# An antibody at the surface of ribosomal protein bS20

Our starting design is an antibody Fv set against bacterial small ribosomal subunit protein bS20. Every structure and change in binding here is computed, not measured.

Target: MANHKSAVKRVRQSEERRQRNRARKSRMKTAIKALEEAIDARDRELAAEKLNETISIIAKTASKGVIHRNTASRKISRLTRRVNALKAAESA

Starting design: VH: EVQLQQSGAELVKPGASVKLSCTASGFTIRGYLMHWVKQRPEQGLEWIGRILASAGHTKYDPKFQGKATITADTSSNSAYLQLSSLTSEDTAVYYCSRSDGTIPGAYWGQGTLVTVSA VL: DIQMTQSPSSLSASLGGKVTITCKASQDISKYLAWYQHKPGKGPRLLIHYASNLLPGIPSRFSGSGSGRDYSFSISNLEPEDIATYYCLQHGTGSTFGGGTKLEIK

In silico complex, binder last:
């Protein structure tokens, strides 16, 4: 009886954690998509704003253990370079 | 061939609202900023604002905050400018333009005259 | 917001001559400055972007320069087709047109 109740509790807690992690990944993917839309439309100002927001979300996603810190650093570096390239292209 | 077709002239009373349309052909607005520009006789051009059509994000000149609302509908390939609480200062020709980078580019609508008269 | 002061408000010049128009921003706009030609009954025509870069198809007698807050636009070898109103546009933060310069050829 006690072991059965403990197993039920662990299943519920595991499902709740899975749902939270999926929500965090979805928020990160939505932020990256919004940033990529601004970059593709060559909206320098919105891209810079969205980059700041997206960096924060990626860093938070990594701090919660949903993605590895090296993955977060790589995503941030790549997105930052794309926004910088957009600024340079507008000067050409 | 890229074209922007604007809705017809409007004669409206002070205090009313009006919604102007700008329909694109030859490209999809989803990939662009759509700009709105006001021209009054003797006052020249004023930038009203722009919308990122794919996401609905807008930016306005502070003078038009609360006056203008820019929207887009990618399914009809159209951008819209709504002007509220009309006064004689809103009597002008209004242009839409497709972006080149962050600015109005080579493609402009023919203009829509709005006349606000009591 | 950024204010743009464009000078002069009107010009009269001879065919074959040269004119210069200036725009001053209320703050640094990092060369995010464009120049437009506007003729009655037509939409504005983009001539120059990023202070000095001519658009494809724009004659080299048009030129632009400047940085920071201070920008200039010139037309050399004036032709009758150059009769128009000219505007600068800053796009460092939002966008702001200058007041315009009406060019007439005498």

Numbering runs sequentially along each chain. Antibody residues are marked heavy-chain or light-chain; unmarked residues are the target's.

Heavy-chain R50 forms salt bridges with D43 and E45, heavy-chain L52 and H57 rest against L46, and heavy-chain T102 hydrogen-bonds to E90. Light-chain CDR-L3 holds R44 and E45 through hydrogen bonds, while CDR-L2 meets the target's tail. Each variant is compared with the parent sequence, the best design so far.

## The heavy-chain rim and light-chain face

Q: Is the target predicted to be bound less tightly after heavy-chain S54Y?

A: Yes, far less tightly. The serine only grazes E37, and with tyrosine the antibody has no reliable placement. That slim original contact does not explain so large a drop.

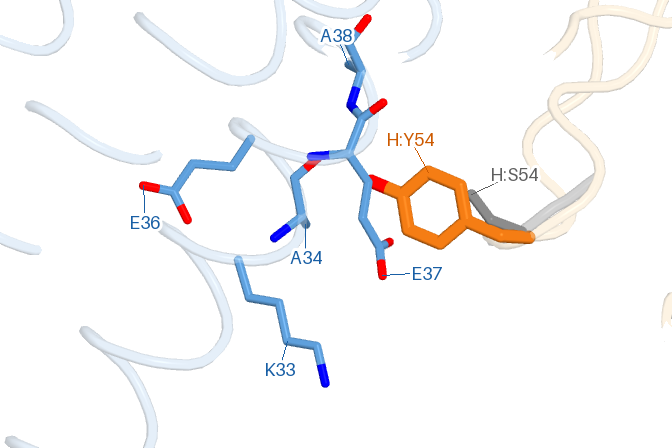
Heavy-chain S54Y overlaid on the parent's pose near E37, with the old side chain gray, the new one orange and target residues blue. The close-ups each come from a single predicted structure, whose polar contacts are dashed; a bond that most other predictions lack is treated as absent in the text.

Q: Should we prioritize light-chain Y32V, Y50R, N53L and G92F?

A: No, predicted binding falls sharply, and the pose becomes uncertain. In the parent sequence, the tyrosines lie against R44, E90 and S91, the asparagine bonds to the tail's backbone, and the glycine's backbone bonds to R44. Disturbing all four may remove too much support.

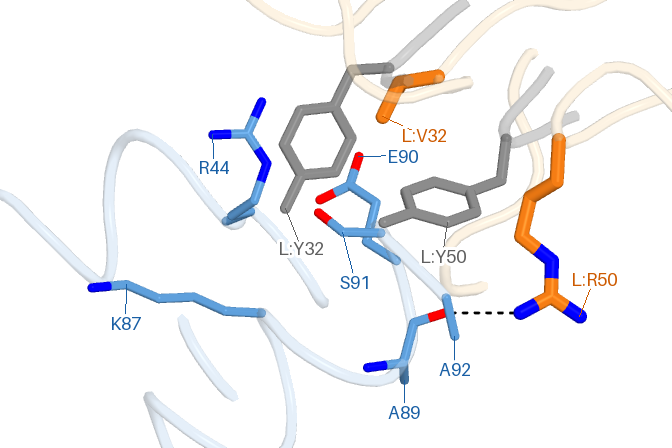
Light-chain Y50R and Y32V with R44, E90 and S91.

Q: Do heavy-chain T28S and G105L improve predicted binding?

A: No, it worsens. Neither position steadily touches the target, before or after. Yet heavy-chain R50 loses its bridge to E45, and heavy-chain H57 and T102 lose packing on K50 and D43, suggesting an indirect shift in the loops.

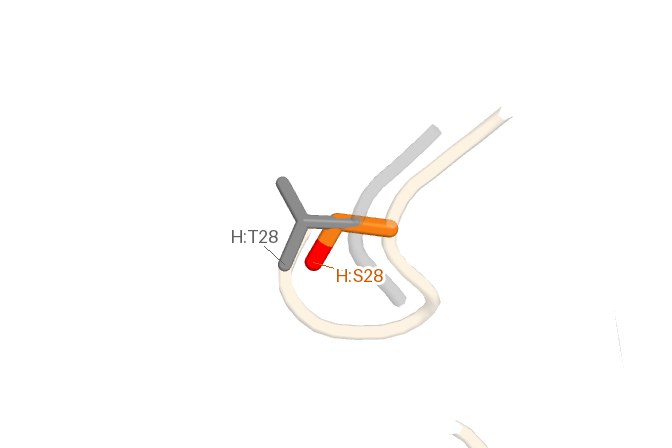
Heavy-chain T28S, with no target residue close enough to draw.

## Around R44 and the target's tail

Q: Do heavy-chain S99N and T102F, with light-chain N53R and G92Q, loosen the modelled grip?

A: No, they tighten it, and this variant becomes the parent sequence. Heavy-chain F102 trades threonine's hydrogen bonds for packing on R42, L86, A89 and E90, a largely nonpolar patch that plausibly suits a ring. Light-chain R53 adds E90 to the backbone groups bonded there, and light-chain Q92 and Y32 each add a hydrogen bond to R44. Heavy-chain N99 makes no steady contact, and heavy-chain R50 loses E45. No single substitution can claim the gain.

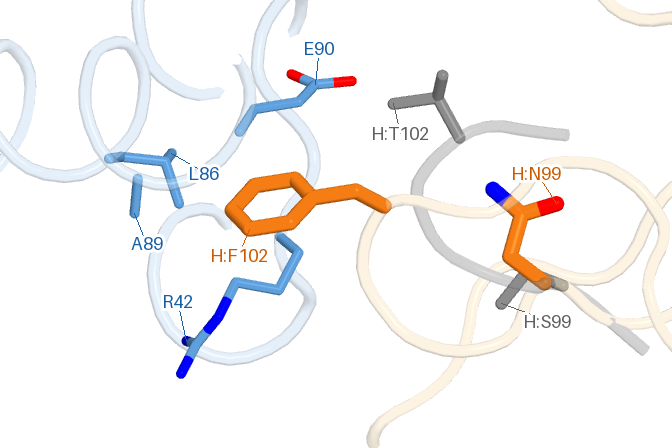
Heavy-chain T102F and S99N by R42, L86, A89 and E90, with the old binder overlaid on the new pose.

Q: Do heavy-chain S54A and light-chain Y50K deserve priority?

A: Not particularly; predicted binding is about the same, so the parent stays. Alanine settles against E37, but lysine only brushes E90 and S91, where tyrosine rested on S91. Light-chain Y32 gains a hydrogen bond to E90, while light-chain R53 and H91 lose bonds to E90 and R44. These changes may cancel.

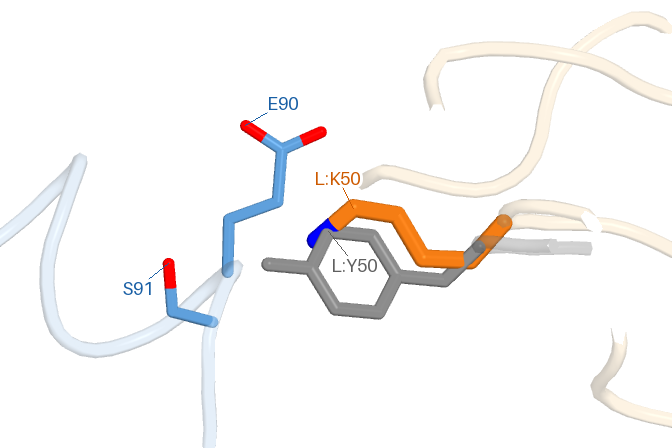
Light-chain Y50K beside E90 and S91.

Q: Does light-chain G94S make the antibody bind better in the prediction?

A: No, about equally, and it is not kept. The bond to E45 comes from the backbone, which serine supplies just as glycine does. Light-chain Y32 loses its hydrogen bond to R44 without evident cost.

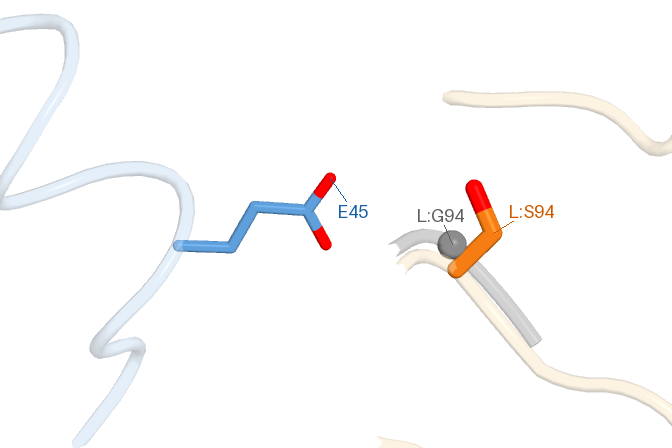
Light-chain G94S beside E45.

## The heavy chain around D43 and E45

Q: Should we expect weaker binding from heavy-chain L33Y and R50Y?

A: Yes, much weaker, with no dependable pose. The leucine packed against D43 and the arginine paired with its charge. Two bulky, neutral tyrosines cannot supply that salt bridge and may crowd the site.

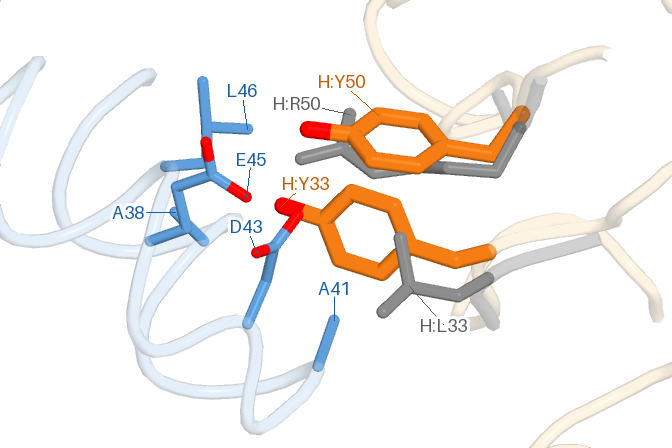
Heavy-chain L33Y and R50Y overlaid on the parent's pose near D43 and E45.

Q: Is heavy-chain G105A worth prioritizing?

A: There is no particular reason to; computed binding hardly changes, and glycine stays. Neither residue steadily contacts the target. A methyl group seems tolerated, though that cannot tell us whether leucine caused the earlier loss.

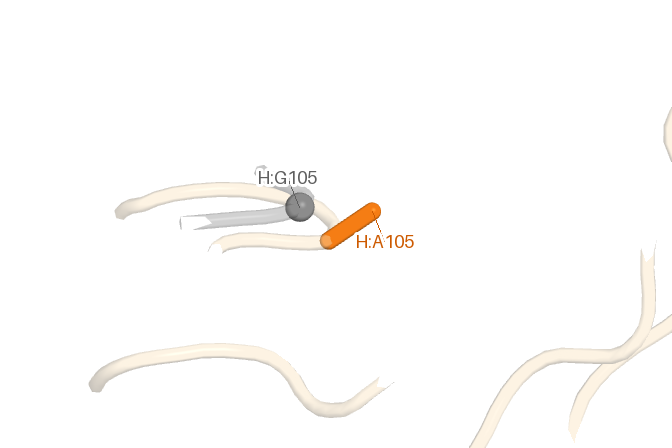
Heavy-chain G105A, with no target residue within drawing range.

Q: Do heavy-chain Y32I and R50K raise predicted binding?

A: Yes, and both enter the parent sequence. The arginine was bridging only D43, whereas lysine reaches both D43 and E45. Its compact charged tip may fit better between the two acids. Heavy-chain position 32 has no steady contact either way, but could contribute indirectly.

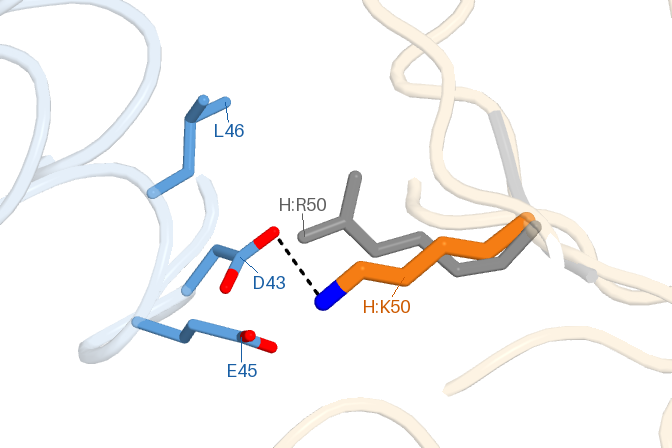
Heavy-chain R50K with D43, E45 and L46.

## CDR-H3 and the surrounding loops

Q: Is the modelled hold weaker with heavy-chain S54Y, K59R and F102E plus light-chain G94Y?

A: Yes, weaker. Glutamate forms a salt bridge with R42 but gives up the ring's packing on L86, A89 and E90. Heavy-chain R59 bridges E49 in place of E45. Light-chain Y94 keeps the backbone bond and adds packing on E45, while light-chain Y32 and Y50 lose contacts with R44, E90 and S91. Heavy-chain Y54 merely grazes E37, so tyrosine there does not always prevent a pose. Lost packing is a plausible cause of the decline.

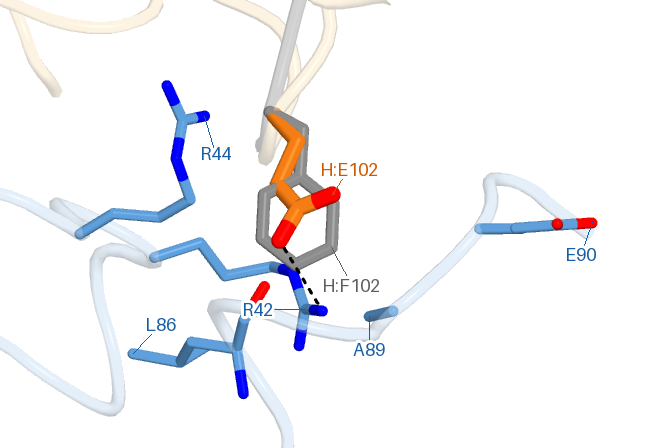
Heavy-chain F102E among R42, L86, A89 and E90.

Q: Should heavy-chain F102S and A106Y move up our list?

A: No, predicted binding drops. Serine hydrogen-bonds to E90 and packs there, but leaves R42, L86 and A89 untouched. Heavy-chain position 106 stays out of steady contact. Light-chain Q92 gains a bond to R44, apparently too little to compensate.

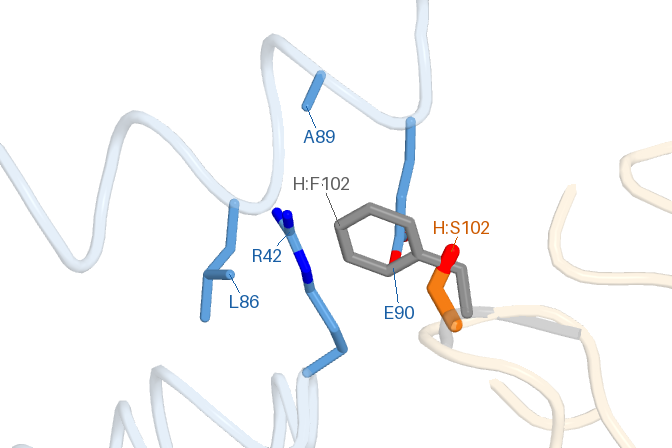
Heavy-chain F102S with R42, L86, A89 and E90.

Q: Are heavy-chain S54N and F102R expected to improve binding?

A: No, they reduce it. Asparagine gains a hydrogen bond to E37. Arginine bridges E90, but brings its positive charge close to R42 and abandons L86 and A89. Light-chain Y50 gains packing on E90, while light-chain R53 loses its bond to S91. All three losing variants that replace the ring surrender the same nonpolar contacts, suggesting these matter, although each carries other substitutions.

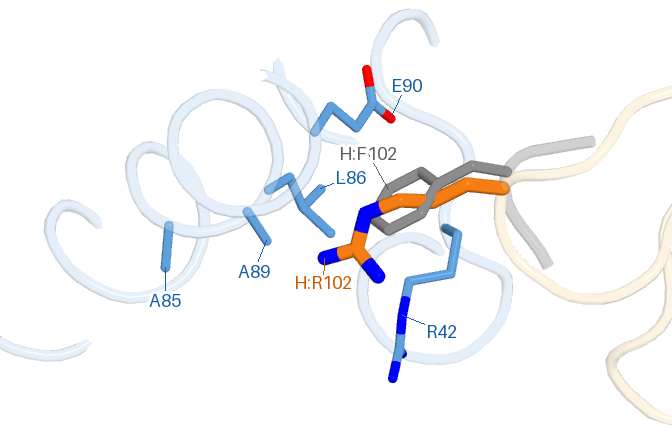
Heavy-chain F102R with R42, L86, A89 and E90.

Q: Does predicted binding weaken with heavy-chain G31S and light-chain Y50P, H91N and G94W?

A: Yes, it weakens. Asparagine keeps the backbone bond to R44 but loses histidine's additional one. Proline gives up packing on S91 and only skims E90, while nearby light-chain R53 loses bonds to both. Tryptophan retains just the backbone bond to E45, and serine, like glycine, scarcely reaches A41. Heavy-chain K59 gains a bridge to E49 but loses packing on E45. The thinner light-chain network may be responsible.

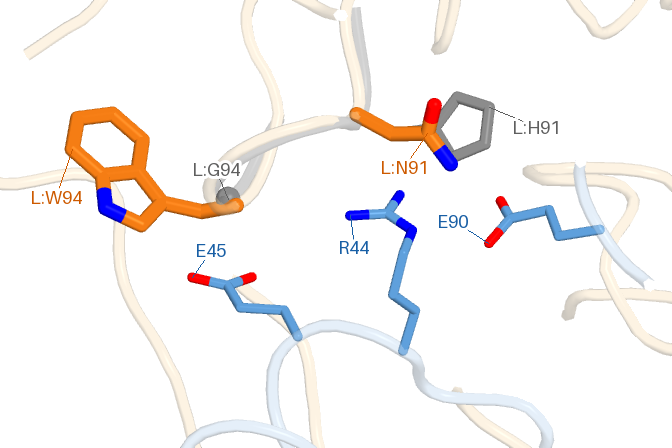
Light-chain H91N and G94W with R44, E45 and E90.

## CDR-H2 against the helix carrying E37

Q: Would we prioritize heavy-chain L52E and S54D?

A: No, predicted binding falls steeply, and no trustworthy pose emerges. The leucine was packing on A41, and the serine lay at the edge of E37. Two new acids probably sacrifice that nonpolar contact and repel an already acidic surface.

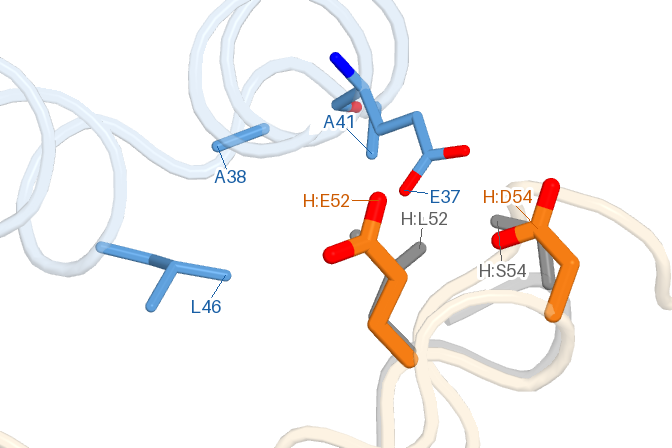
Heavy-chain L52E and S54D overlaid on the parent's pose near E37, A38, A41 and L46.

Q: Does heavy-chain A55I give better computed binding?

A: Yes, and it is kept. Alanine hardly reached E37, whereas isoleucine packs against both A34 and E37. As the only substitution, it earns the credit, probably by covering more of the helix without adding charge.

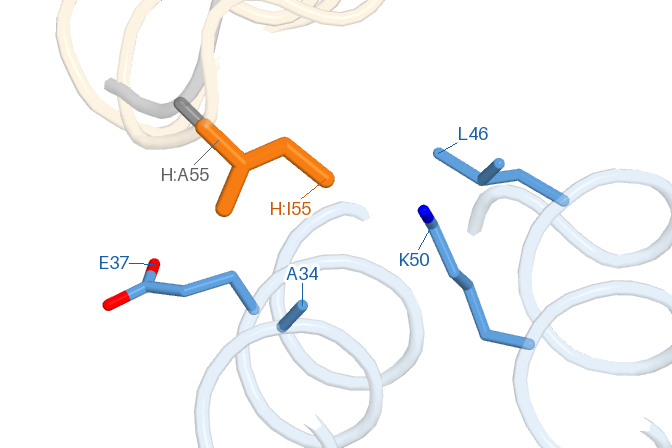
Heavy-chain A55I with A34, E37, L46 and K50.

## What the target wants

The best design carries heavy-chain Y32I, R50K, A55I, S99N and T102F with light-chain N53R and G92Q. It is predicted to bind far better than the start, with a confidently modelled interface.

Final design: VH: EVQLQQSGAELVKPGASVKLSCTASGFTIRGILMHWVKQRPEQGLEWIGKILASIGHTKYDPKFQGKATITADTSSNSAYLQLSSLTSEDTAVYYCSRNDGFIPGAYWGQGTLVTVSA VL: DIQMTQSPSSLSASLGGKVTITCKASQDISKYLAWYQHKPGKGPRLLIHYASRLLPGIPSRFSGSGSGRDYSFSISNLEPEDIATYYCLQHQTGSTFGGGTKLEIK

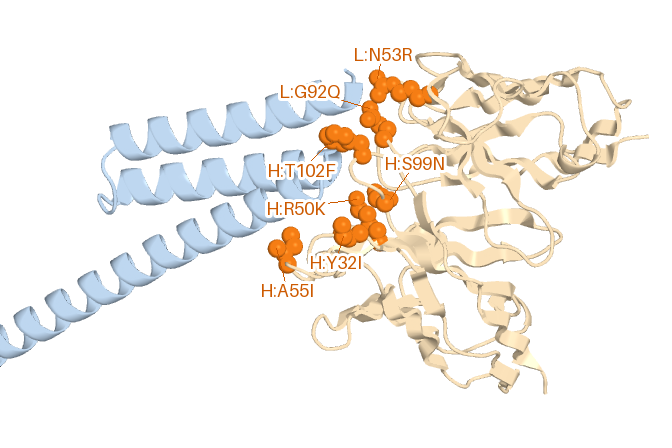
The final complex, with the target pale blue, the binder pale orange and side chains that differ from the start as orange spheres.

On the heavy chain, the predictions favor an aromatic ring at 102 against R42, L86, A89 and E90, and lysines at 50 and 59 facing D43 and E45. Aliphatic side chains at 33, 52 and 55 cover D43, A41 and the A34–E37 patch, alongside a small residue at 54.

On the light chain, they favor hydrogen bonding to R44 from Y32, H91 and Q92, with R53 reaching the tail's backbone. Light-chain position 94 binds E45 through its backbone, so glycine or serine serves.

They disfavor charged or small polar replacements for heavy-chain F102, paired acids at heavy-chain 52 and 54, paired tyrosines at heavy-chain 33 and 50, and wholesale changes to the light-chain contacts. Most of these preferences come from grouped substitutions and remain inferences; among the gains, only heavy-chain A55I was isolated.